One arginine gives this site its character: it sits on a helix, next to a phenylalanine and close to a largely apolar surface, so a binder here must satisfy a positive charge and greasy neighbours together. The target is the Type II toxin-antitoxin system VapC family toxin from Candidatus Woesearchaeota archaeon, and the binder is a nanobody. VapC toxins are typically ribonucleases that cut RNA. Every structure and every change in binding described here is computed, not measured.

Target sequence: MRYCLDSNVIIDMFRGETAIKAKLESMEHYCITPVVLCELFKGAYAAQGKDEAIKLVEAFLHSAELLEFNEHACRLFGQRYASLKQKGKTTQESDLMIACTALSHNCILVTRNTKDFVNVQGLRVISV

Starting nanobody: EVQLQASGGGFVQPGGSLRLSCAASGYNLSNISVGWFRQAPGKEREFVSAINWYTPEITYYADSVKGRFTISRDNSKNTVYLQMNSLRAEDTATYYCAPYDFFLPPGEKYEYDYWGQGTQVTVSS

In silico complex, binder last:
């Protein structure tokens, strides 16, 4: 089973959160989604030390697997979006894209906020 | 909260060199990015340099010190160093080390409460 990291986990790791660092080191291999990578670059290009933050994202990407937002993930997105809307529940679309990419690749999603994903059927989520 | 202590300051002539040290007791500095800051009397504390923990090759320097100062890390001694060369009178300040966030968004300041006393660097003829 592969672990897929949410943006907040990666950012807190860069900040030196000891518990997160120890947890991630125990996972030998981890993945990210294209939406998460977008969020990392968005933060890096806005940082005071932009060039250095960009290099940090690039270095992290070198050690992580970038998952494809493939047709299966897109179909899951449509299905889960319609299901949530029918039940009167909401999830931010970017979070739903992250979730469905992780689902399509049979990953466990790792996040600081499991409640953001509680309504996504079939997704295994753990917090750190 | 991580508490970091700067040391190694002193008096030097213009053009001289000093090496500052940043240490922590009970905490492993290889787990955090560290920044150097300085404050001259009557001025606000300003950023000097930073080194990343995850990718130590990634260092960042204020324009005023680029090319003259070098930040480095020695994990075996649990210490971050600031090698200051070609010192100028305007480098006179109290120097501090603190955790640094390479992803701090524009308009936000990372708040750190444990600046300590710092170490005085005085550059004078």
């Amino acid at each position: 089973m592969r672990y897929c990291l949410d943006s907040n986990v990666i950012i807190d790791m860069f900040r030196g959160e000891t518990a997160i660092k120890a947890k991630l080191e125990s996972m030998e291999h981890y993945c990210i989604t294209p939406v998460v990578l977008c969020e990392l670059f968005k933060g890096a290009y806005a940082a005071q030390g932009k060039d250095e933050a960009i290099k940090l994202v690039e270095a992290f990407l070198h050690s992580a697997e970038l998952l494809e937002f493939n047709e299966h993930a897109c179909r899951l997105f449509g299905q889960r979006y319609a299901s949530l809307k029918q039940k009167g529940k909401t999830t931010q679309e970017s979070d739903l894209m992250i979730a469905c990419t992780a689902l399509s690749h049979n990953c466990i999603l790792v996040t600081r906020n499991t409640k953001d994903f509680v309504n996504v059927q079939g997704l295994r989520v753990i917090s750190v | 909260e991580v508490q970091l202590q700067a040391s190694g300051g002193g008096f030097v002539q213009p053009g001289g060199s000093l090496r500052l040290s940043c240490a922590a007791s009970g905490y492993n500095l290889s787990n955090i990015s560290v920044g150097w800051f300085r404050q001259a009397p009557g001025k606000e504390r300003e950023f000097v340099s930073a080194i990343n923990w995850y990718t130590p090759e990634i260092t960042y320097y204020a324009d005023s010190v680029k090319g003259r100062f070098t930040i480095s890390r020695d994990n075996s001694k649990n210490t971050v160093y600031l090698q200051m060369n070609s010192l100028r009178a305007e480098d006179t300040a109290t120097y501090y080390c603190a955790p640094y966030d390479f992803f701090l968004p524009p308009g936000e300041k990372y708040e750190y409460d444990y600046w300590g006393q710092g170490t005085q660097v005085t550059v004078s003829s």

Numbering runs sequentially along each chain, so it differs from standard antibody schemes. In the starting model, the binder's Asp101, in CDR3, forms a salt bridge with the target's Arg15. Beside it, the binder's Phe103 fills an apolar patch that includes the target's Ile11, Phe14, Leu56 and Val57. From CDR2, the binder's Trp53 and Tyr54 cover the target's Met13 and Phe14, and Ile58 rests against its Glu52, Lys55 and Leu56. Each variant below carries one mutation and is compared with the running best, which at first is the starting design.

The first variant is N52D, in CDR2. Once it is considered, binding to the target is expected to decrease relative to the running best. The binder's Asn52 lies against the target's Leu56, whereas the model cannot place Asp52 with confidence. A likely reason is that a negative charge gains little beside an apolar leucine. Asparagine stays.

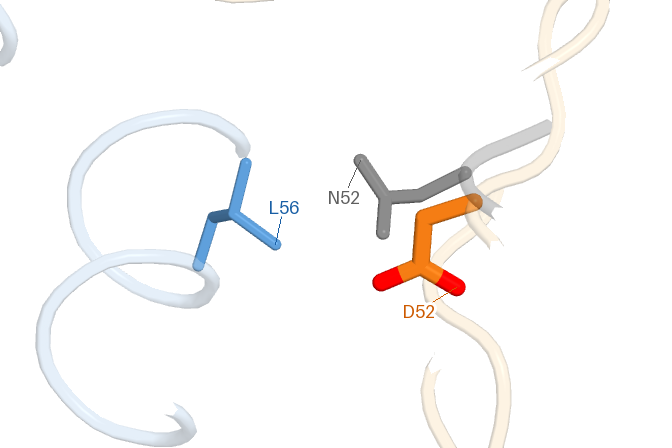
Close-up of N52D near the target's Leu56, with the old side chain in gray, the new one in orange and the target in blue. Only one of the repeated predictions is pictured each time, with dashes for its possible hydrogen bonds; the discussion ignores those that don't recur across predictions.

Next comes P105L, in CDR3. The predicted outcome for engagement of the target is essentially no change. The binder's Pro105 only grazes the target's Ala46, while Leu105 makes fuller contact with it. That extra apolar contact with a small alanine seems to add little. The running best keeps its proline.

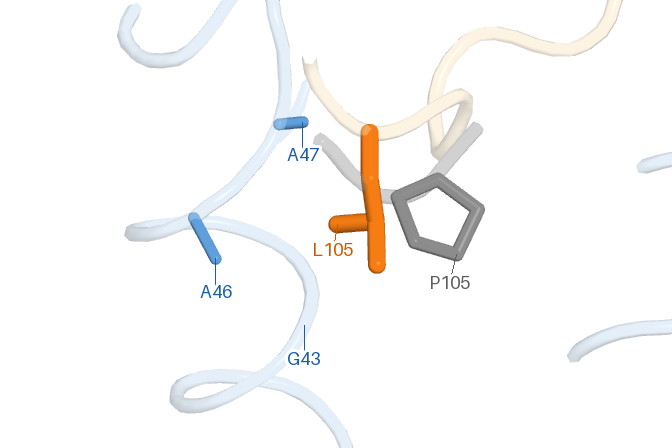
Close-up of P105L, with the target's Gly43, Ala46 and Ala47.

One position earlier in the same loop, the L104R variant brings a predicted gain in affinity. The binder's Leu104 merely brushes the target's Ala47 and Gln48. With Arg104, the backbones of residue 104 and the target's Gln48 share a hydrogen bond, and the binder's Tyr110 also hydrogen-bonds to Gln48. The new polar contacts with this glutamine plausibly account for the gain. L104R is carried forward into the running best.

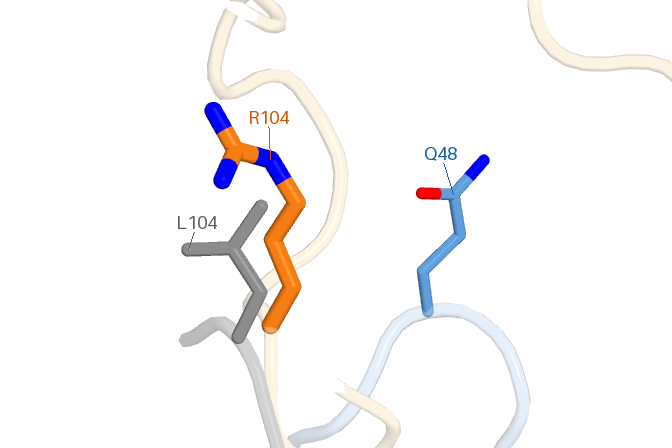
Close-up of L104R beside the target's Gln48.

In CDR1, the mutation is N31S. Binding-wise, this variant is predicted to be about unchanged. The binder's Asn31 both hydrogen-bonds to the target's Lys21 and lies against it; the shorter Ser31 keeps the hydrogen bond but loses the broader contact. The bond that survives may be what matters most here. Asparagine remains in the running best.

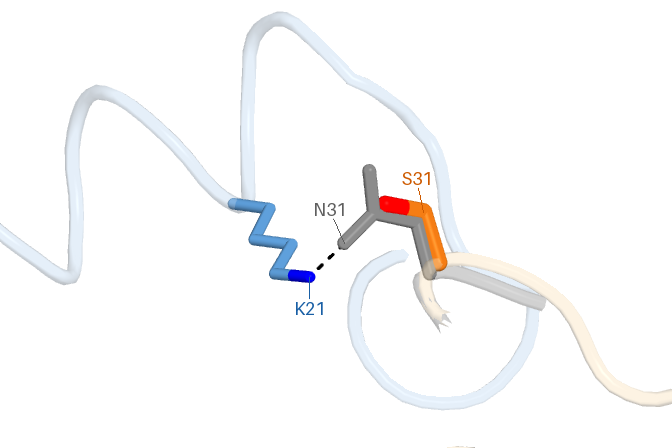
Close-up of N31S at the target's Lys21.

Back in CDR3, the mutation is P106E. Against the running best, it is predicted to leave a better binder. The binder's Pro106 touches the target's Ala47 and Gln48. Glu106 stays against Gln48, gives up Ala47, and gains a backbone-to-backbone hydrogen bond with Ala46. That added bond is a reasonable explanation, and the polar side chain also suits a glutamine neighbour. P106E joins L104R in the running best.

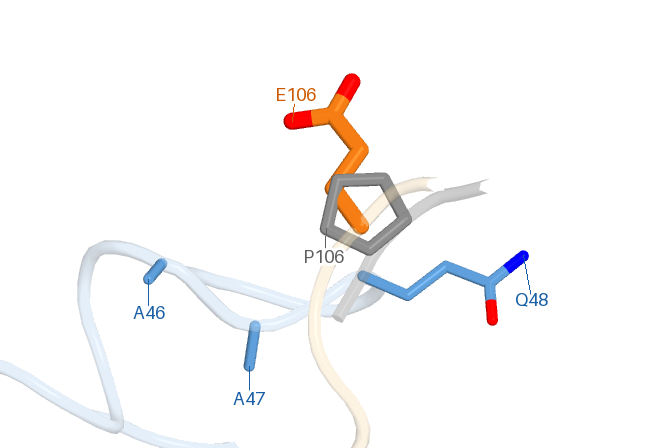
Close-up of P106E, with the target's Ala46, Ala47 and Gln48.

The Y110Q variant tests the tyrosine whose hydrogen bond to the target's Gln48 appeared alongside Arg104. Once it is considered, binding is expected to stay about level with the running best. The binder's Tyr110 also lies against Gln48, and Gln110 holds no steady contact with the target at all. Losing this much for so little change suggests that Tyr110 contributes weakly. The tyrosine is retained.

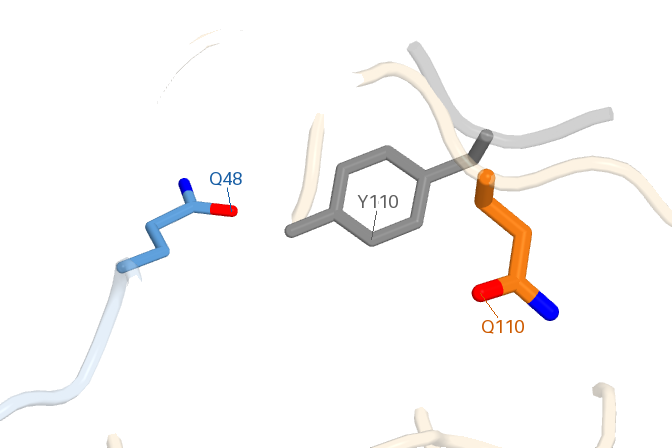
Close-up of Y110Q near the target's Gln48.

R104G returns to a position already changed. The predicted outcome for engagement of the target is a large loss. Yet Gly104 keeps the same backbone hydrogen bond to the target's Gln48 that Arg104 makes, so that bond alone cannot explain the value of arginine. The contacts do not show what is lost; the missing side chain, or the extra flexibility glycine gives a loop, may be responsible. Arg104 stays.

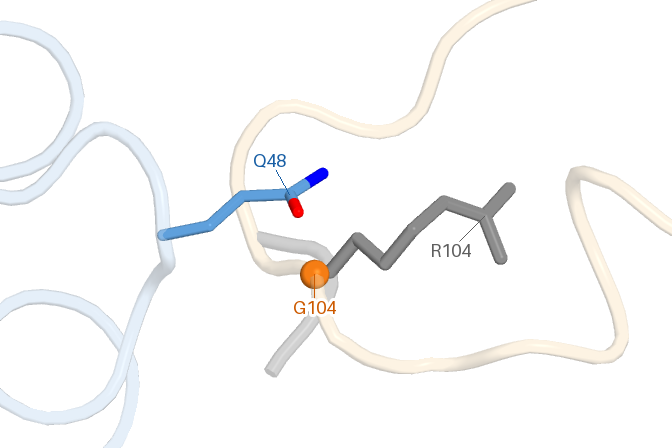
Close-up of R104G beside the target's Gln48.

In CDR2, the I58F variant comes with a large predicted loss of affinity. The binder's Ile58 nestles against the target's Glu52, Lys55 and Leu56. Phe58 keeps Lys55 and Leu56, reaches Ala59, and leaves Glu52. Elsewhere, the binder's Phe103 trades its contact with Leu56 for one with Ala53, and Tyr27 loses a hydrogen bond to the backbone of Gly16. Phenylalanine is probably too bulky for this spot and disturbs its surroundings. Isoleucine stays.

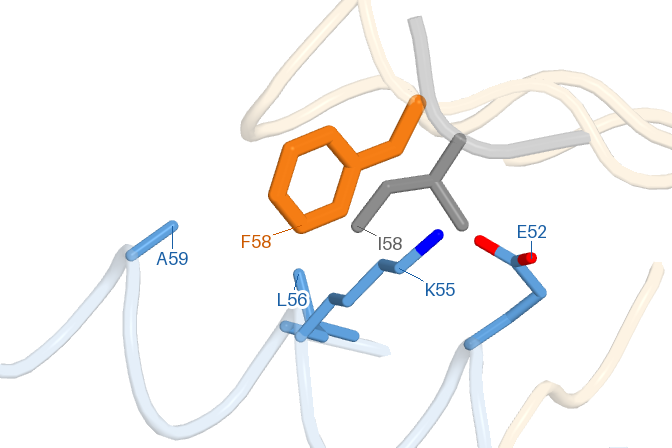
Close-up of I58F, with the target's Glu52, Lys55, Leu56 and Ala59.

The next mutation, Y27F, removes a single hydroxyl group in CDR1. Binding-wise, the variant is predicted to be about unchanged. The binder's Tyr27 hydrogen-bonds to the target's Thr18 and to the backbone of Gly16, while Phe27 has no steady contact with the target. These bonds therefore seem to add little to predicted binding, perhaps because they sit at a polar edge where water can compete. Tyrosine remains.

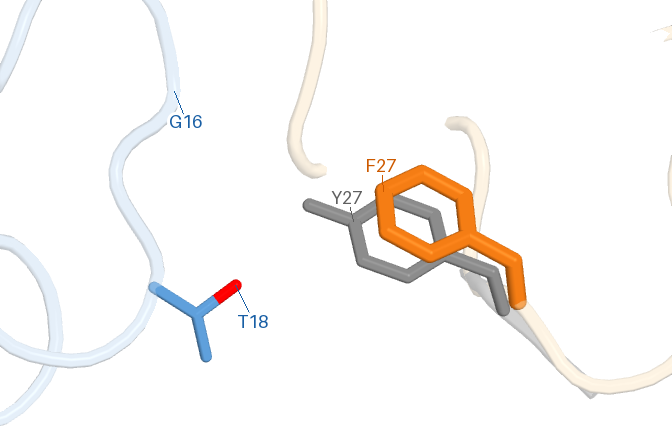
Close-up of Y27F, with the target's Gly16 and Thr18.

Also in CDR1, the mutation S30F swaps a small polar residue for a large aromatic one. Against the running best, it is predicted to leave a poorer binder. The binder's Ser30 has only a glancing contact with the target's Lys21, and Phe30 finds no steady contact. Meanwhile the binder's Tyr54 loses its contact with the target's Leu56. An apolar ring with no partner on the target is a plausible liability. Serine stays.

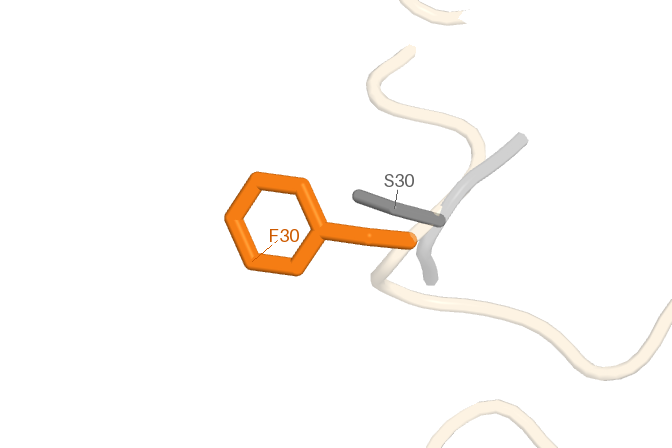
Close-up of S30F, where no target residue is close enough to be drawn.

D101E keeps the negative charge facing the target's Arg15 but lengthens the side chain. Once this variant is considered, binding is expected to decrease greatly relative to the running best. The binder's Asp101 both touches Arg15 and forms a salt bridge with it; Glu101 still touches it, but the salt bridge is gone. Nearby contacts shift too: Trp53 loses its hydrogen bond to the backbone of Phe14, and Tyr54 loses its contact with that phenylalanine. New contacts, among them a hydrogen bond from the backbone of the binder's Phe103 to Arg15, do not make up for this. The longer side chain appears to fit poorly here, so aspartate stays.

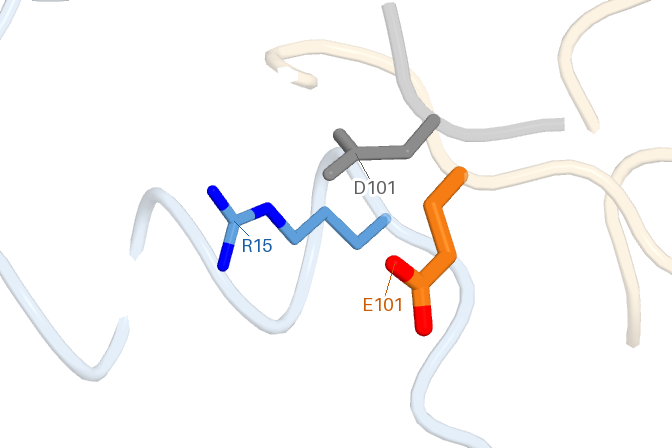
Close-up of D101E at the target's Arg15.

T59W places a large aromatic residue late in CDR2. The predicted outcome for engagement of the target is a loss. The binder's Thr59 lightly touches the target's Glu52, and Trp59 does no more than that, so the contacts do not explain the result. What can be said is that the added bulk buys no visible new contact. Threonine remains.

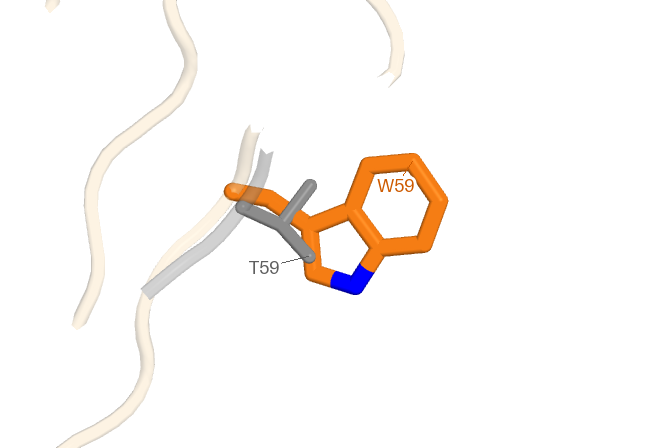
Close-up of T59W, where no target residue is close enough to be drawn.

In CDR3, the F102G variant brings a large predicted loss of affinity. The binder's Phe102 lies against the target's Glu52, while the model gives Gly102 no confident placement. Removing the whole side chain removes that contact, which probably explains much of the loss. Phenylalanine stays.

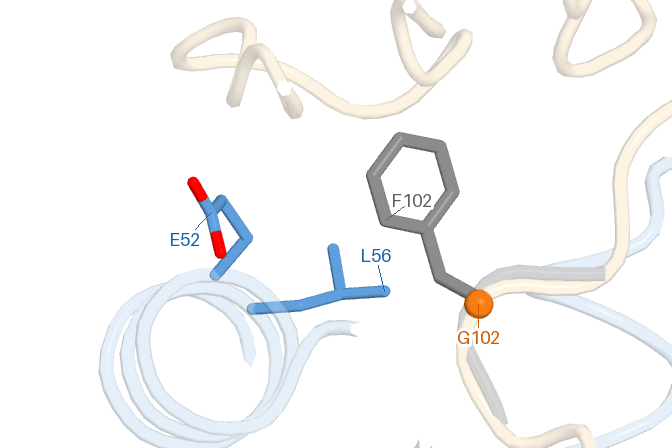
Close-up of F102G, with the target's Glu52 and Leu56.

At the same position, F102Y keeps the ring and adds a hydroxyl. Binding-wise, this variant is predicted to be about unchanged. The binder's Tyr102 rests against the target's Glu52 just as Phe102 does. Set beside the glycine variant, this suggests that the aromatic ring is what counts and that the hydroxyl is merely tolerated. The running best keeps phenylalanine.

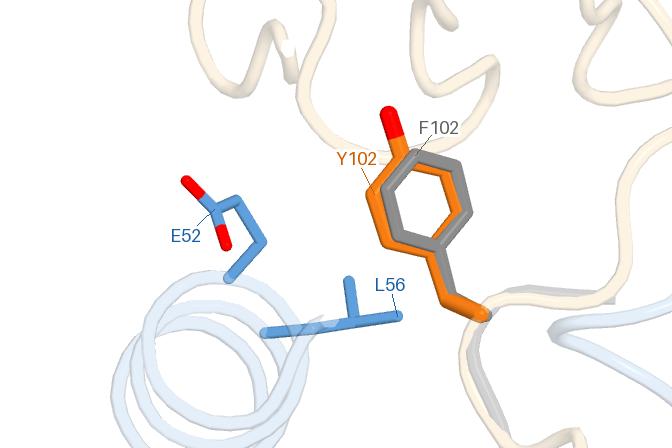
Close-up of F102Y, with the target's Glu52 and Leu56.

The mutation T55V, in CDR2, replaces a hydroxyl with a methyl group at nearly constant size. Against the running best, it is predicted to leave a better binder. The binder's Thr55 and Val55 make the same light contacts with the target's Leu56 and Ala59, and Tyr110 loses its hydrogen bond to Gln48. The contacts thus show no clear source for the gain, though a less polar side chain does suit these apolar neighbours. T55V is carried forward.

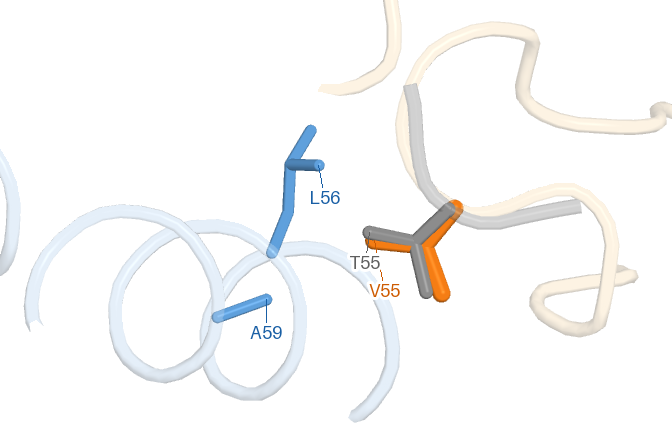
Close-up of T55V, with the target's Leu56 and Ala59.

That completes the series. The overall best design combines L104R, P106E and T55V, and it is predicted to bind far better than the starting nanobody, although its modelled interface is only moderately confident.

Final nanobody: EVQLQASGGGFVQPGGSLRLSCAASGYNLSNISVGWFRQAPGKEREFVSAINWYVPEITYYADSVKGRFTISRDNSKNTVYLQMNSLRAEDTATYYCAPYDFFRPEGEKYEYDYWGQGTQVTVSS

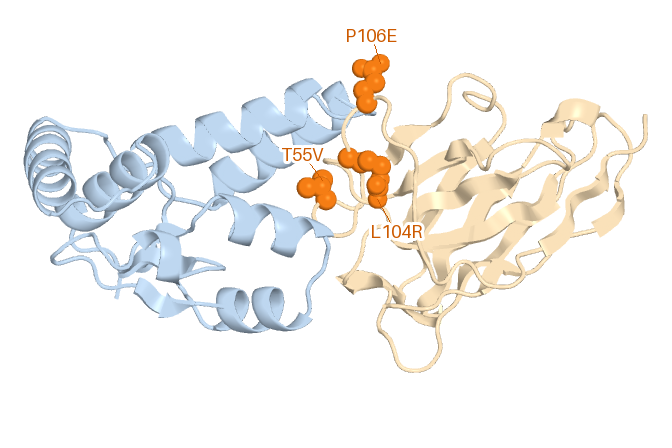
The whole final complex, with the target in pale blue, the binder in pale orange, and the side chains that differ from the start as orange spheres.

What does this target want from a binder? The predictions favor a short negative side chain at position 101, where aspartate pairs with the target's Arg15 and the longer glutamate does much worse. They favor an aromatic ring at 102, beside Glu52: phenylalanine and tyrosine serve about equally, and glycine fails badly. Position 58 favors isoleucine over the bulkier phenylalanine, and position 52, next to Leu56, favors neutral asparagine over charged aspartate. At 55, near Leu56 and Ala59, valine is preferred to threonine.

Along the loop holding the target's Ala47 and Gln48, the predictions favor arginine at 104 and glutamate at 106. Arginine outdoes both leucine and glycine, for reasons its backbone hydrogen bond does not fully explain. Positions 27, 31, 105 and 110 look forgiving, at least to the single changes tried. The binder's Trp53, Tyr54 and Phe103 cover much of the apolar surface around Phe14 in the model, but they were never varied, so their importance is inferred from contacts alone.

The predictions advise against large aromatic residues at 30 and 59, where they find no new hold on the target, and against glycine at 102 and 104. They also carry a broader caution: counting contacts is not enough, since some hydrogen bonds vanish here at little predicted cost, while one variant that keeps its hydrogen bond loses heavily.